The target is an AbiEi antitoxin, a transcriptional regulator from a Burkholderiales type IV toxin-antitoxin system: MRKGQGMKKNSSQIVLDAVNEQHAAQKIATRETLEVATGLKRSVLDDRLAVLVDRGEIWRVKAGVFMPAPTFAPPRAVSVTMLPGGATKVEIGDHCLELTPAEARMLAKTIRGHAQEFDRIEAE

The starting binder is a 124-residue nanobody: QVQLQESGGGLVQAGGSLKLSCTASGLTSSIVQMGWFRQIARKKREFVASIRWSGGPPNYLDSVKGRFIISRDDAKNTLYLQMNSLKPEDTAVYYCAAQERTEKGSSDGGKTYWGQGTQVTVSS

Folding the sequences together gives this model.
Amino acid sequence: MRKGQGMKKNSSQIVLDAVNEQHAAQKIATRETLEVATGLKRSVLDDRLAVLVDRGEIWRVKAGVFMPAPTFAPPRAVSVTMLPGGATKVEIGDHCLELTPAEARMLAKTIRGHAQEFDRIEAE
Amino acid sequence: QVQLQESGGGLVQAGGSLKLSCTASGLTSSIVQMGWFRQIARKKREFVASIRWSGGPPNYLDSVKGRFIISRDDAKNTLYLQMNSLKPEDTAVYYCAAQERTEKGSSDGGKTYWGQGTQVTVSS
């Protein structure tokens, strides 16, 4: 029995991957180059491109020409620990910082507004 | 008719800041995203930042993350780009863009509207 048979890649994801790959290769992603790269029927390709544009995952920069809208990398783990003696340890992925109490307070005040802005945008 | 007008460009020393504005008229509920692109002389236009009109986190070109902040004021139909810690390689003509939703049955994606551009020059 062949492994992976029955696993399907979403055709929108196939198109998005092709746009990203062509952009990373410094090629111009066109309807024609995407048709060749994906092997999709023109009608399916056009439909998936429309979906990706409407989601804001790509831009149609002119007729038949597409560019990706780069996204953030997946979030790394974040942890915050109060250490004996009052220092704060902040860990993000493989990075570690030790903050004084004053630094921890300043950091919290400084980035609080970004979190509030993201919450406001998502509620809309 | 959607019309976009950029302002706020100019000459600034490396390390300095500028805030670009894009005032839009004729926007309809069919706009799904707005953003900033830039064109360095003799190079292809490149994506800089975008925001989905429905909300969600902005997208940024990797080289500008942490230095540039895109935002909008819905009451004024204005898109902003706060540019901090400017470098000579940020020198370019900056264009505002608005992406229309793809119309049902269209073989192309929705139309993209472009401003006339505003020059940003960063001297060393």

The site centres on target W59, surrounded by binder Q33, F37, F47, S50, A97, Q99 and T112. Nearby, D108 in the binder's CDR3 loop forms salt bridges with target R31 and R60. Numbering is sequential along each chain, without an antibody scheme. All structures and binding effects here are computed estimates that await experimental testing.

## Variant 1

Q: What happens with binder substitutions S to R at position 50, G to I at 55 and G to R at 109?

A: The modelled interaction gets much weaker, and no reliable pose emerges. Binder S50 lies against target W59, where arginine may be too large, and R109 could be repelled by target R60.

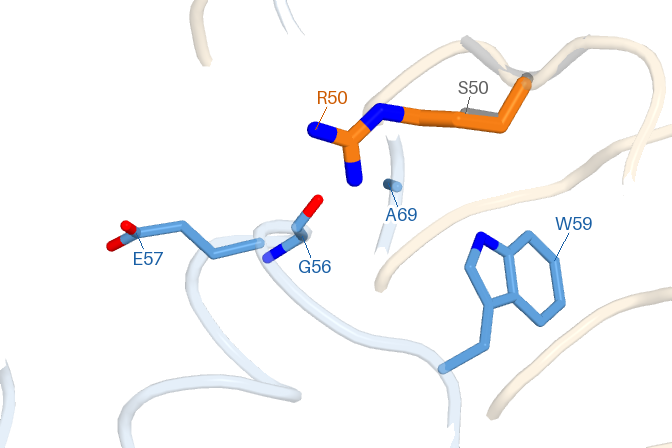
S (gray) to R (orange) at position 50, overlaid on the earlier pose, with target G56, E57, W59 and A69 in blue. In every panel, a dashed line is a polar contact in that particular model; the discussion ignores those that don't recur across predictions.

## Variant 2

Q: What about R to Q at position 101 and G to Y at 110, both in CDR3?

A: The pair is expected to enhance affinity and becomes the best design so far. Y110 keeps glycine's backbone hydrogen bond to target R60, adds packing against target A50, V53 and D54, and hydrogen-bonds to D54 and the A50 backbone. Binder residue 101 only grazes target D54 either way, so tyrosine is the likelier contributor, though it is not tested alone.

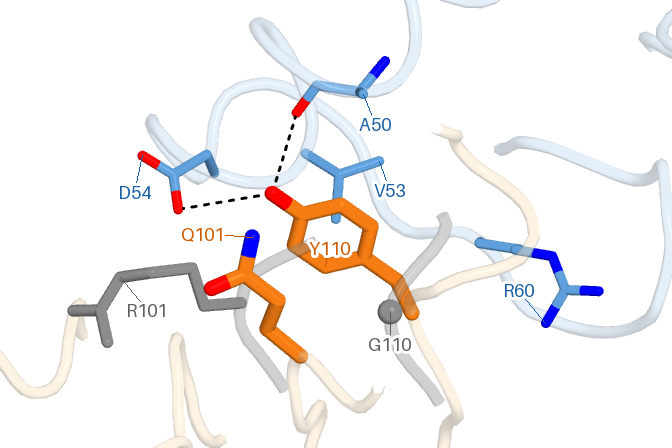
G to Y at position 110 and R to Q at 101, with target A50, V53, D54 and R60.

## Variant 3

Q: How do S to P at position 50 and S to G at 106 fare?

A: Predicted affinity falls sharply, with no trustworthy pose. Glycine removes the hydroxyl that bonds to target D46, while proline may distort the binder strand beside target W59.

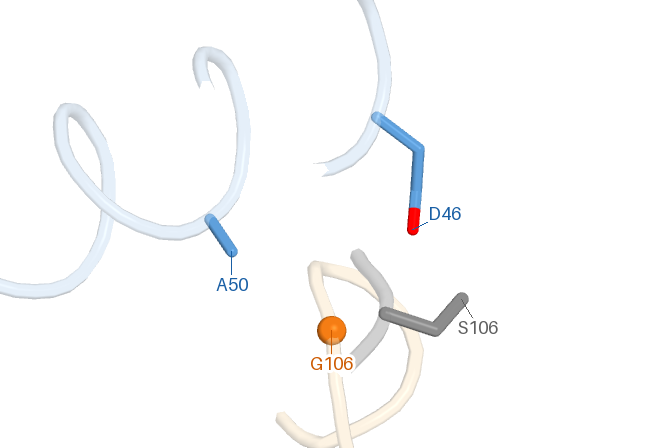
S to G at position 106, with target D46 and A50.

## Variant 4

Q: What follows from S to I at position 50 and Y to R at 110?

A: The modelled interaction gets far weaker, and the binder's placement is uncertain. Arginine may poorly replace the ring lying on target A50, V53 and D54, and branched isoleucine could crowd target W59.

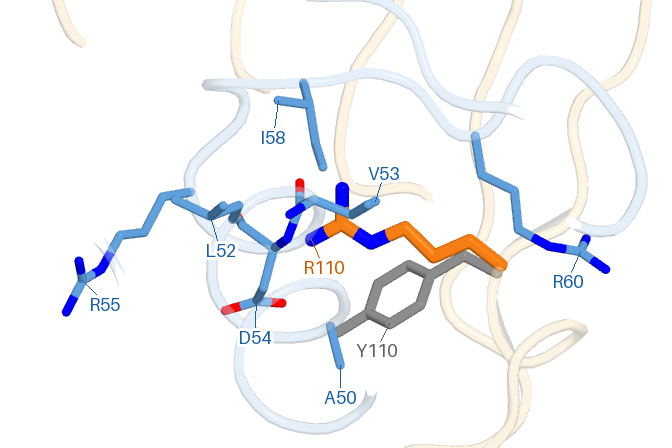
Y to R at position 110, overlaid on the earlier pose, with target A50, V53, D54 and R60.

## Variant 5

Q: What do G to I at position 55 and S to T at 107 do?

A: They are expected to reduce affinity greatly, leaving no dependable pose. Binder G55 in CDR2 has no lasting target contact, but S107 hydrogen-bonds with target R31, D46 and R60 and nestles against L49 and F66. Threonine's extra methyl may not fit there.

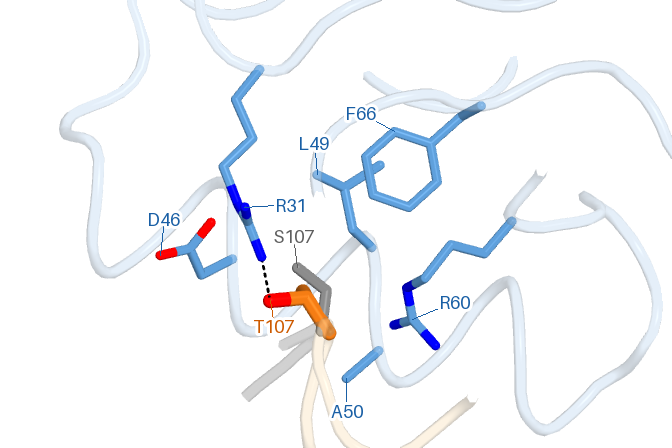
S to T at position 107, with target R31, D46, L49, R60 and F66.

## Variant 6

Q: And Q to L at position 33, in CDR1, with Y to G at 110?

A: The modelled interaction gets much weaker, without a convincing pose. Leucine cannot reproduce glutamine's hydrogen bonds to target W59 and the I58 backbone, and glycine removes the ring resting on the target helix.

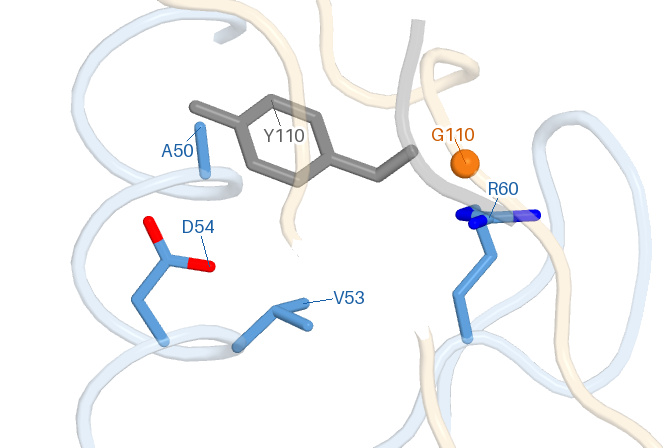
Y to G at position 110, with target A50, V53, D54 and R60.

## Variant 7

Q: What is the effect of G to I at position 35 and S to A at 107?

A: A large loss of affinity is predicted, and the pose is unresolved. Alanine lacks the hydroxyl that bonds to target R31 and D46. Binder G35 just brushes target W59 and may have little room to grow.

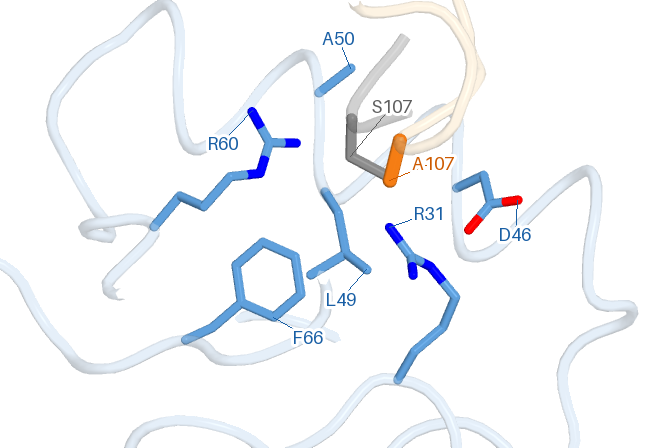
S to A at position 107, with target R31, D46, L49 and F66.

## Variant 8

Q: How about G to F at position 55, P to R at 58 and S to G at 107?

A: Together they make the modelled interaction far weaker, with no reliable placement. The hydroxyl at binder position 107 disappears again. Neither original CDR2 residue touches the target consistently, though replacing glycine and proline could reshape that loop.

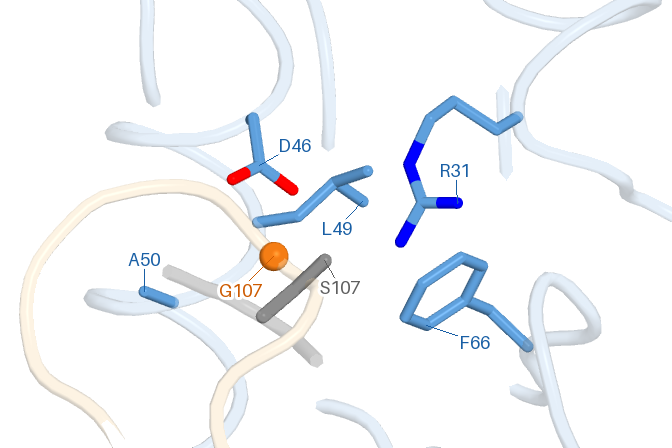
S to G at position 107, overlaid on the earlier pose, with target R31, D46, L49 and F66.

## Variant 9

Q: What comes of Q to S at position 33 and Q to M at 101?

A: The pair is expected to reduce affinity sharply and yields no credible pose. Serine may be too short for the hydrogen bonds to target I58 and W59, while methionine offers nearby target D54 no complementary charge.

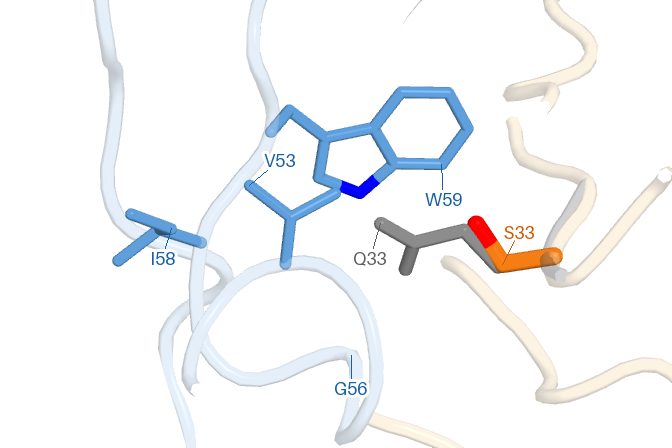
Q to S at position 33, overlaid on the earlier pose, with target G56, I58 and W59.

## Variant 10

Q: What happens with G to D at position 35 and D to P at 108?

A: The modelled interaction gets much weaker, and the pose is unreliable. Proline cannot form aspartate's salt bridges to target R31 and R60, and binder D35 may bury a charge beside target W59.

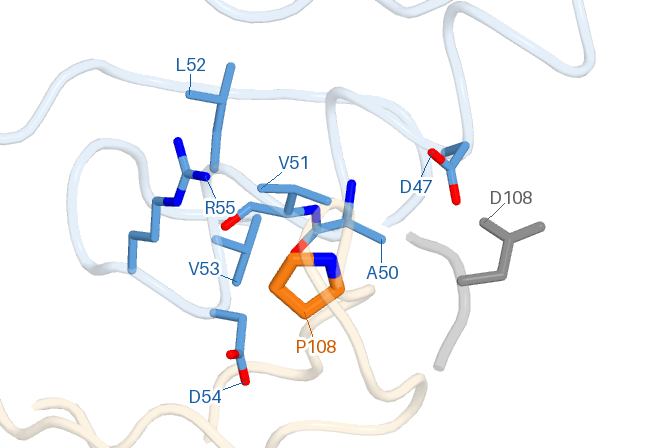
D to P at position 108, overlaid on the earlier pose, with target D47, A50, V53 and D54.

## Variant 11

Q: How do Q to L at position 33 and R to K at 52 compare with the best design so far?

A: They are expected to reduce affinity. Binder L33 still touches target W59 but loses the hydrogen bonds to it and I58. In CDR2, K52 gives up arginine's packing against target R55 and G56. New framework contacts with target Q26 apparently do not compensate.

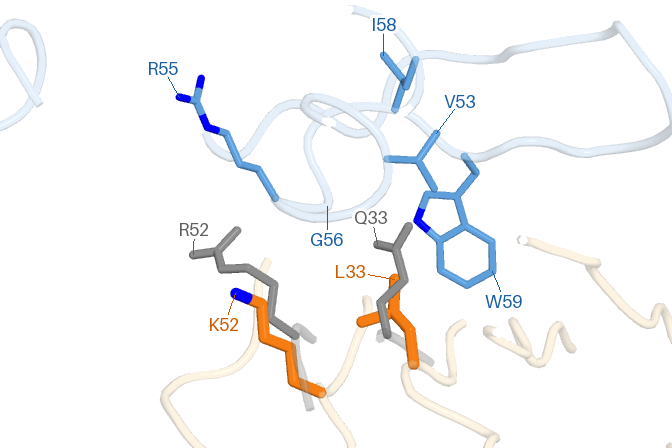
Q to L at position 33 and R to K at 52, with target R55, G56, I58 and W59.

## Variant 12

Q: What about G to D at position 56 with S to T at 107?

A: The modelled interaction gets weaker, with no clear pose. Binder G56 has no regular target partner, so contacts say little about it. Threonine may again crowd the pocket at target L49 and F66, although it is never tested alone.

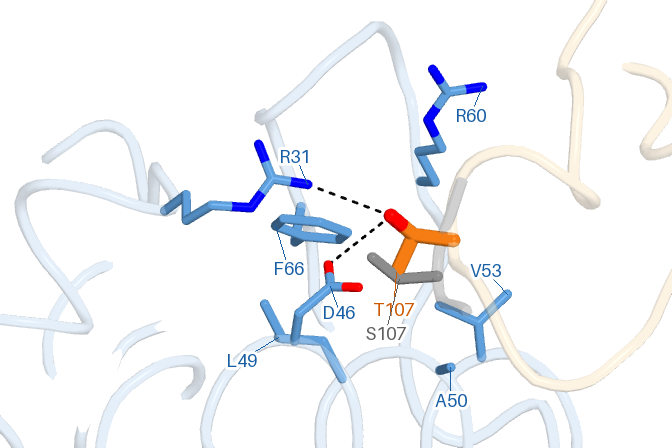
S to T at position 107, with target R31, D46, L49 and F66.

## Variant 13

Q: What do Q to S at position 33 and Y to G at 110 do together?

A: Predicted affinity drops. Binder S33 touches target W59 without glutamine's hydrogen bonds, and G110 retains only the backbone bond to target R60. The loss is milder than in variant 6, which differs only in having leucine at 33.

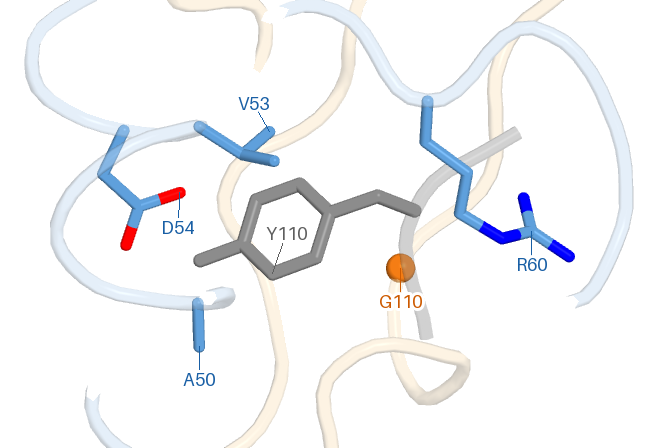
Y to G at position 110, with target A50, V53, D54 and R60.

## Variant 14

Q: What follows from G to N at position 35, S to N at 50 and N to K at 59?

A: The modelled interaction gets far weaker, and the binder cannot be placed reliably. Both new asparagines add bulk near target W59. Lysine may disrupt binder N59's hydrogen bond to the target G56 backbone and its packing along A69, P70 and T71.

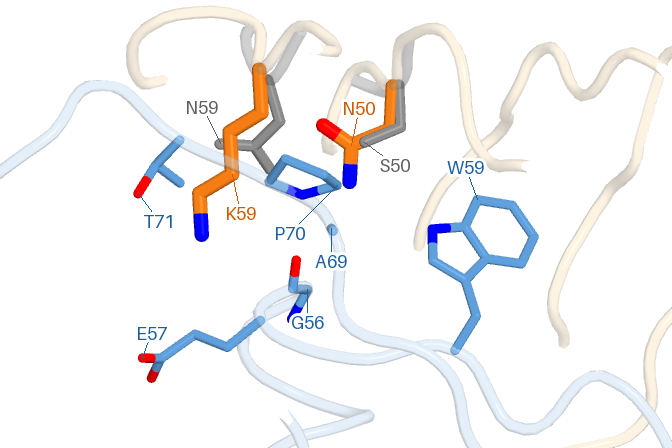
N to K at position 59 and S to N at 50, overlaid on the earlier pose, with target G56, W59, A69, P70 and T71.

## Variant 15

Q: How do Q to S at position 33 and Q to R at 101 fare?

A: The modelled interaction gets stronger, making this the best design so far. Binder S33 loses glutamine's hydrogen bonds but stays against target W59. The restored R101 now forms a salt bridge with target D54, which Q101 only skims. Variant 9 differs solely by methionine at 101, so arginine accounts for the gap between them, probably through its charge.

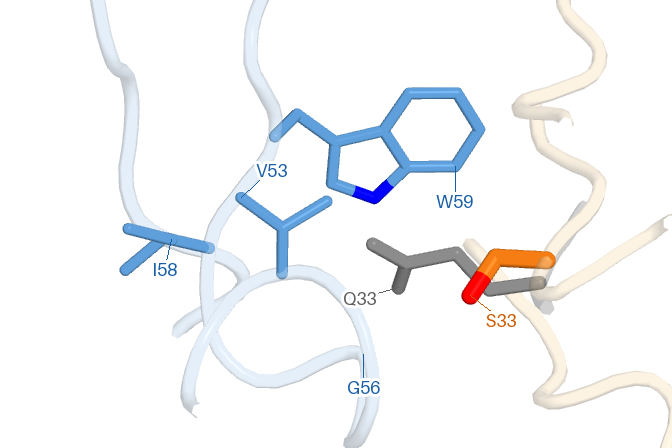
Q to S at position 33, with target V53, G56, I58 and W59.

## Variant 16

Q: What is the effect of M to L at position 34, T to L at 102 and K to T at 111?

A: They are expected to enhance affinity, and all are kept. Before and after, binder residue 34 grazes target W59, 111 grazes target R60, and 102 has no persistent partner. Binder V32 loses its contact with target D54. The contacts do not explain the gain.

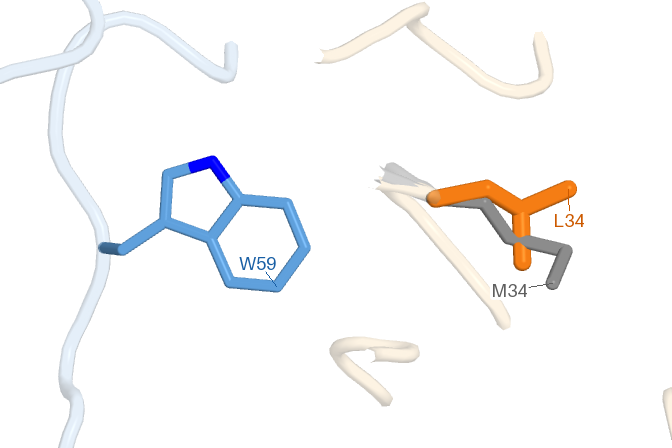
M to L at position 34, with target W59.

## The resulting design

Variant 16 is the best overall: QVQLQESGGGLVQAGGSLKLSCTASGLTSSIVSLGWFRQIARKKREFVASIRWSGGPPNYLDSVKGRFIISRDDAKNTLYLQMNSLKPEDTAVYYCAAQERLEKGSSDGYTTYWGQGTQVTVSS

It differs from the start by carrying S33, L34, L102, Y110 and T111. Its modelled interaction is much stronger, with moderate confidence in the predicted interface.

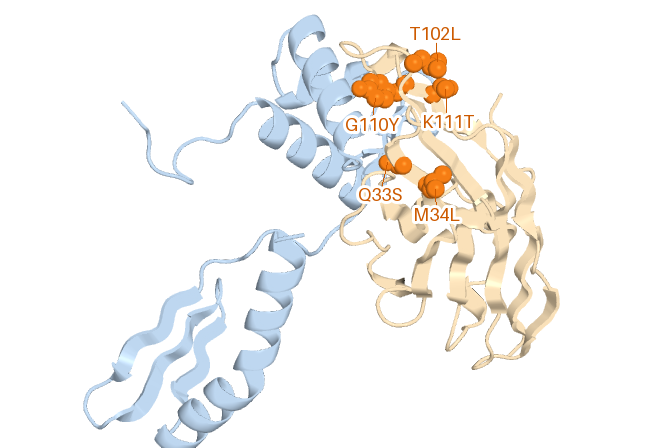
The final complex, with the target pale blue, the binder pale orange and side chains that differ from the start as orange spheres.

## What this target wants

The predictions favor a close fit around target W59, built from binder aromatics F37 and F47, small S50 and A97, and polar Q99 and T112. Serine works at binder position 33 alongside R101 and Y110, while both leucine variants lose predicted affinity.

Along the target helix, they favor tyrosine at binder position 110 to cover target A50, V53 and D54, with positive R101 facing D54. Binder S107 supplies a compact hydroxyl for target R31 and D46, and acidic D108 pairs with target R31 and R60.

The predictions argue against enlarging binder G35 or S50, or replacing G55, S107, D108 or Y110. Those substitutions always come with others, so each warning is an inference, best supported at positions 50 and 107, where varied replacements all accompany a weaker modelled interaction.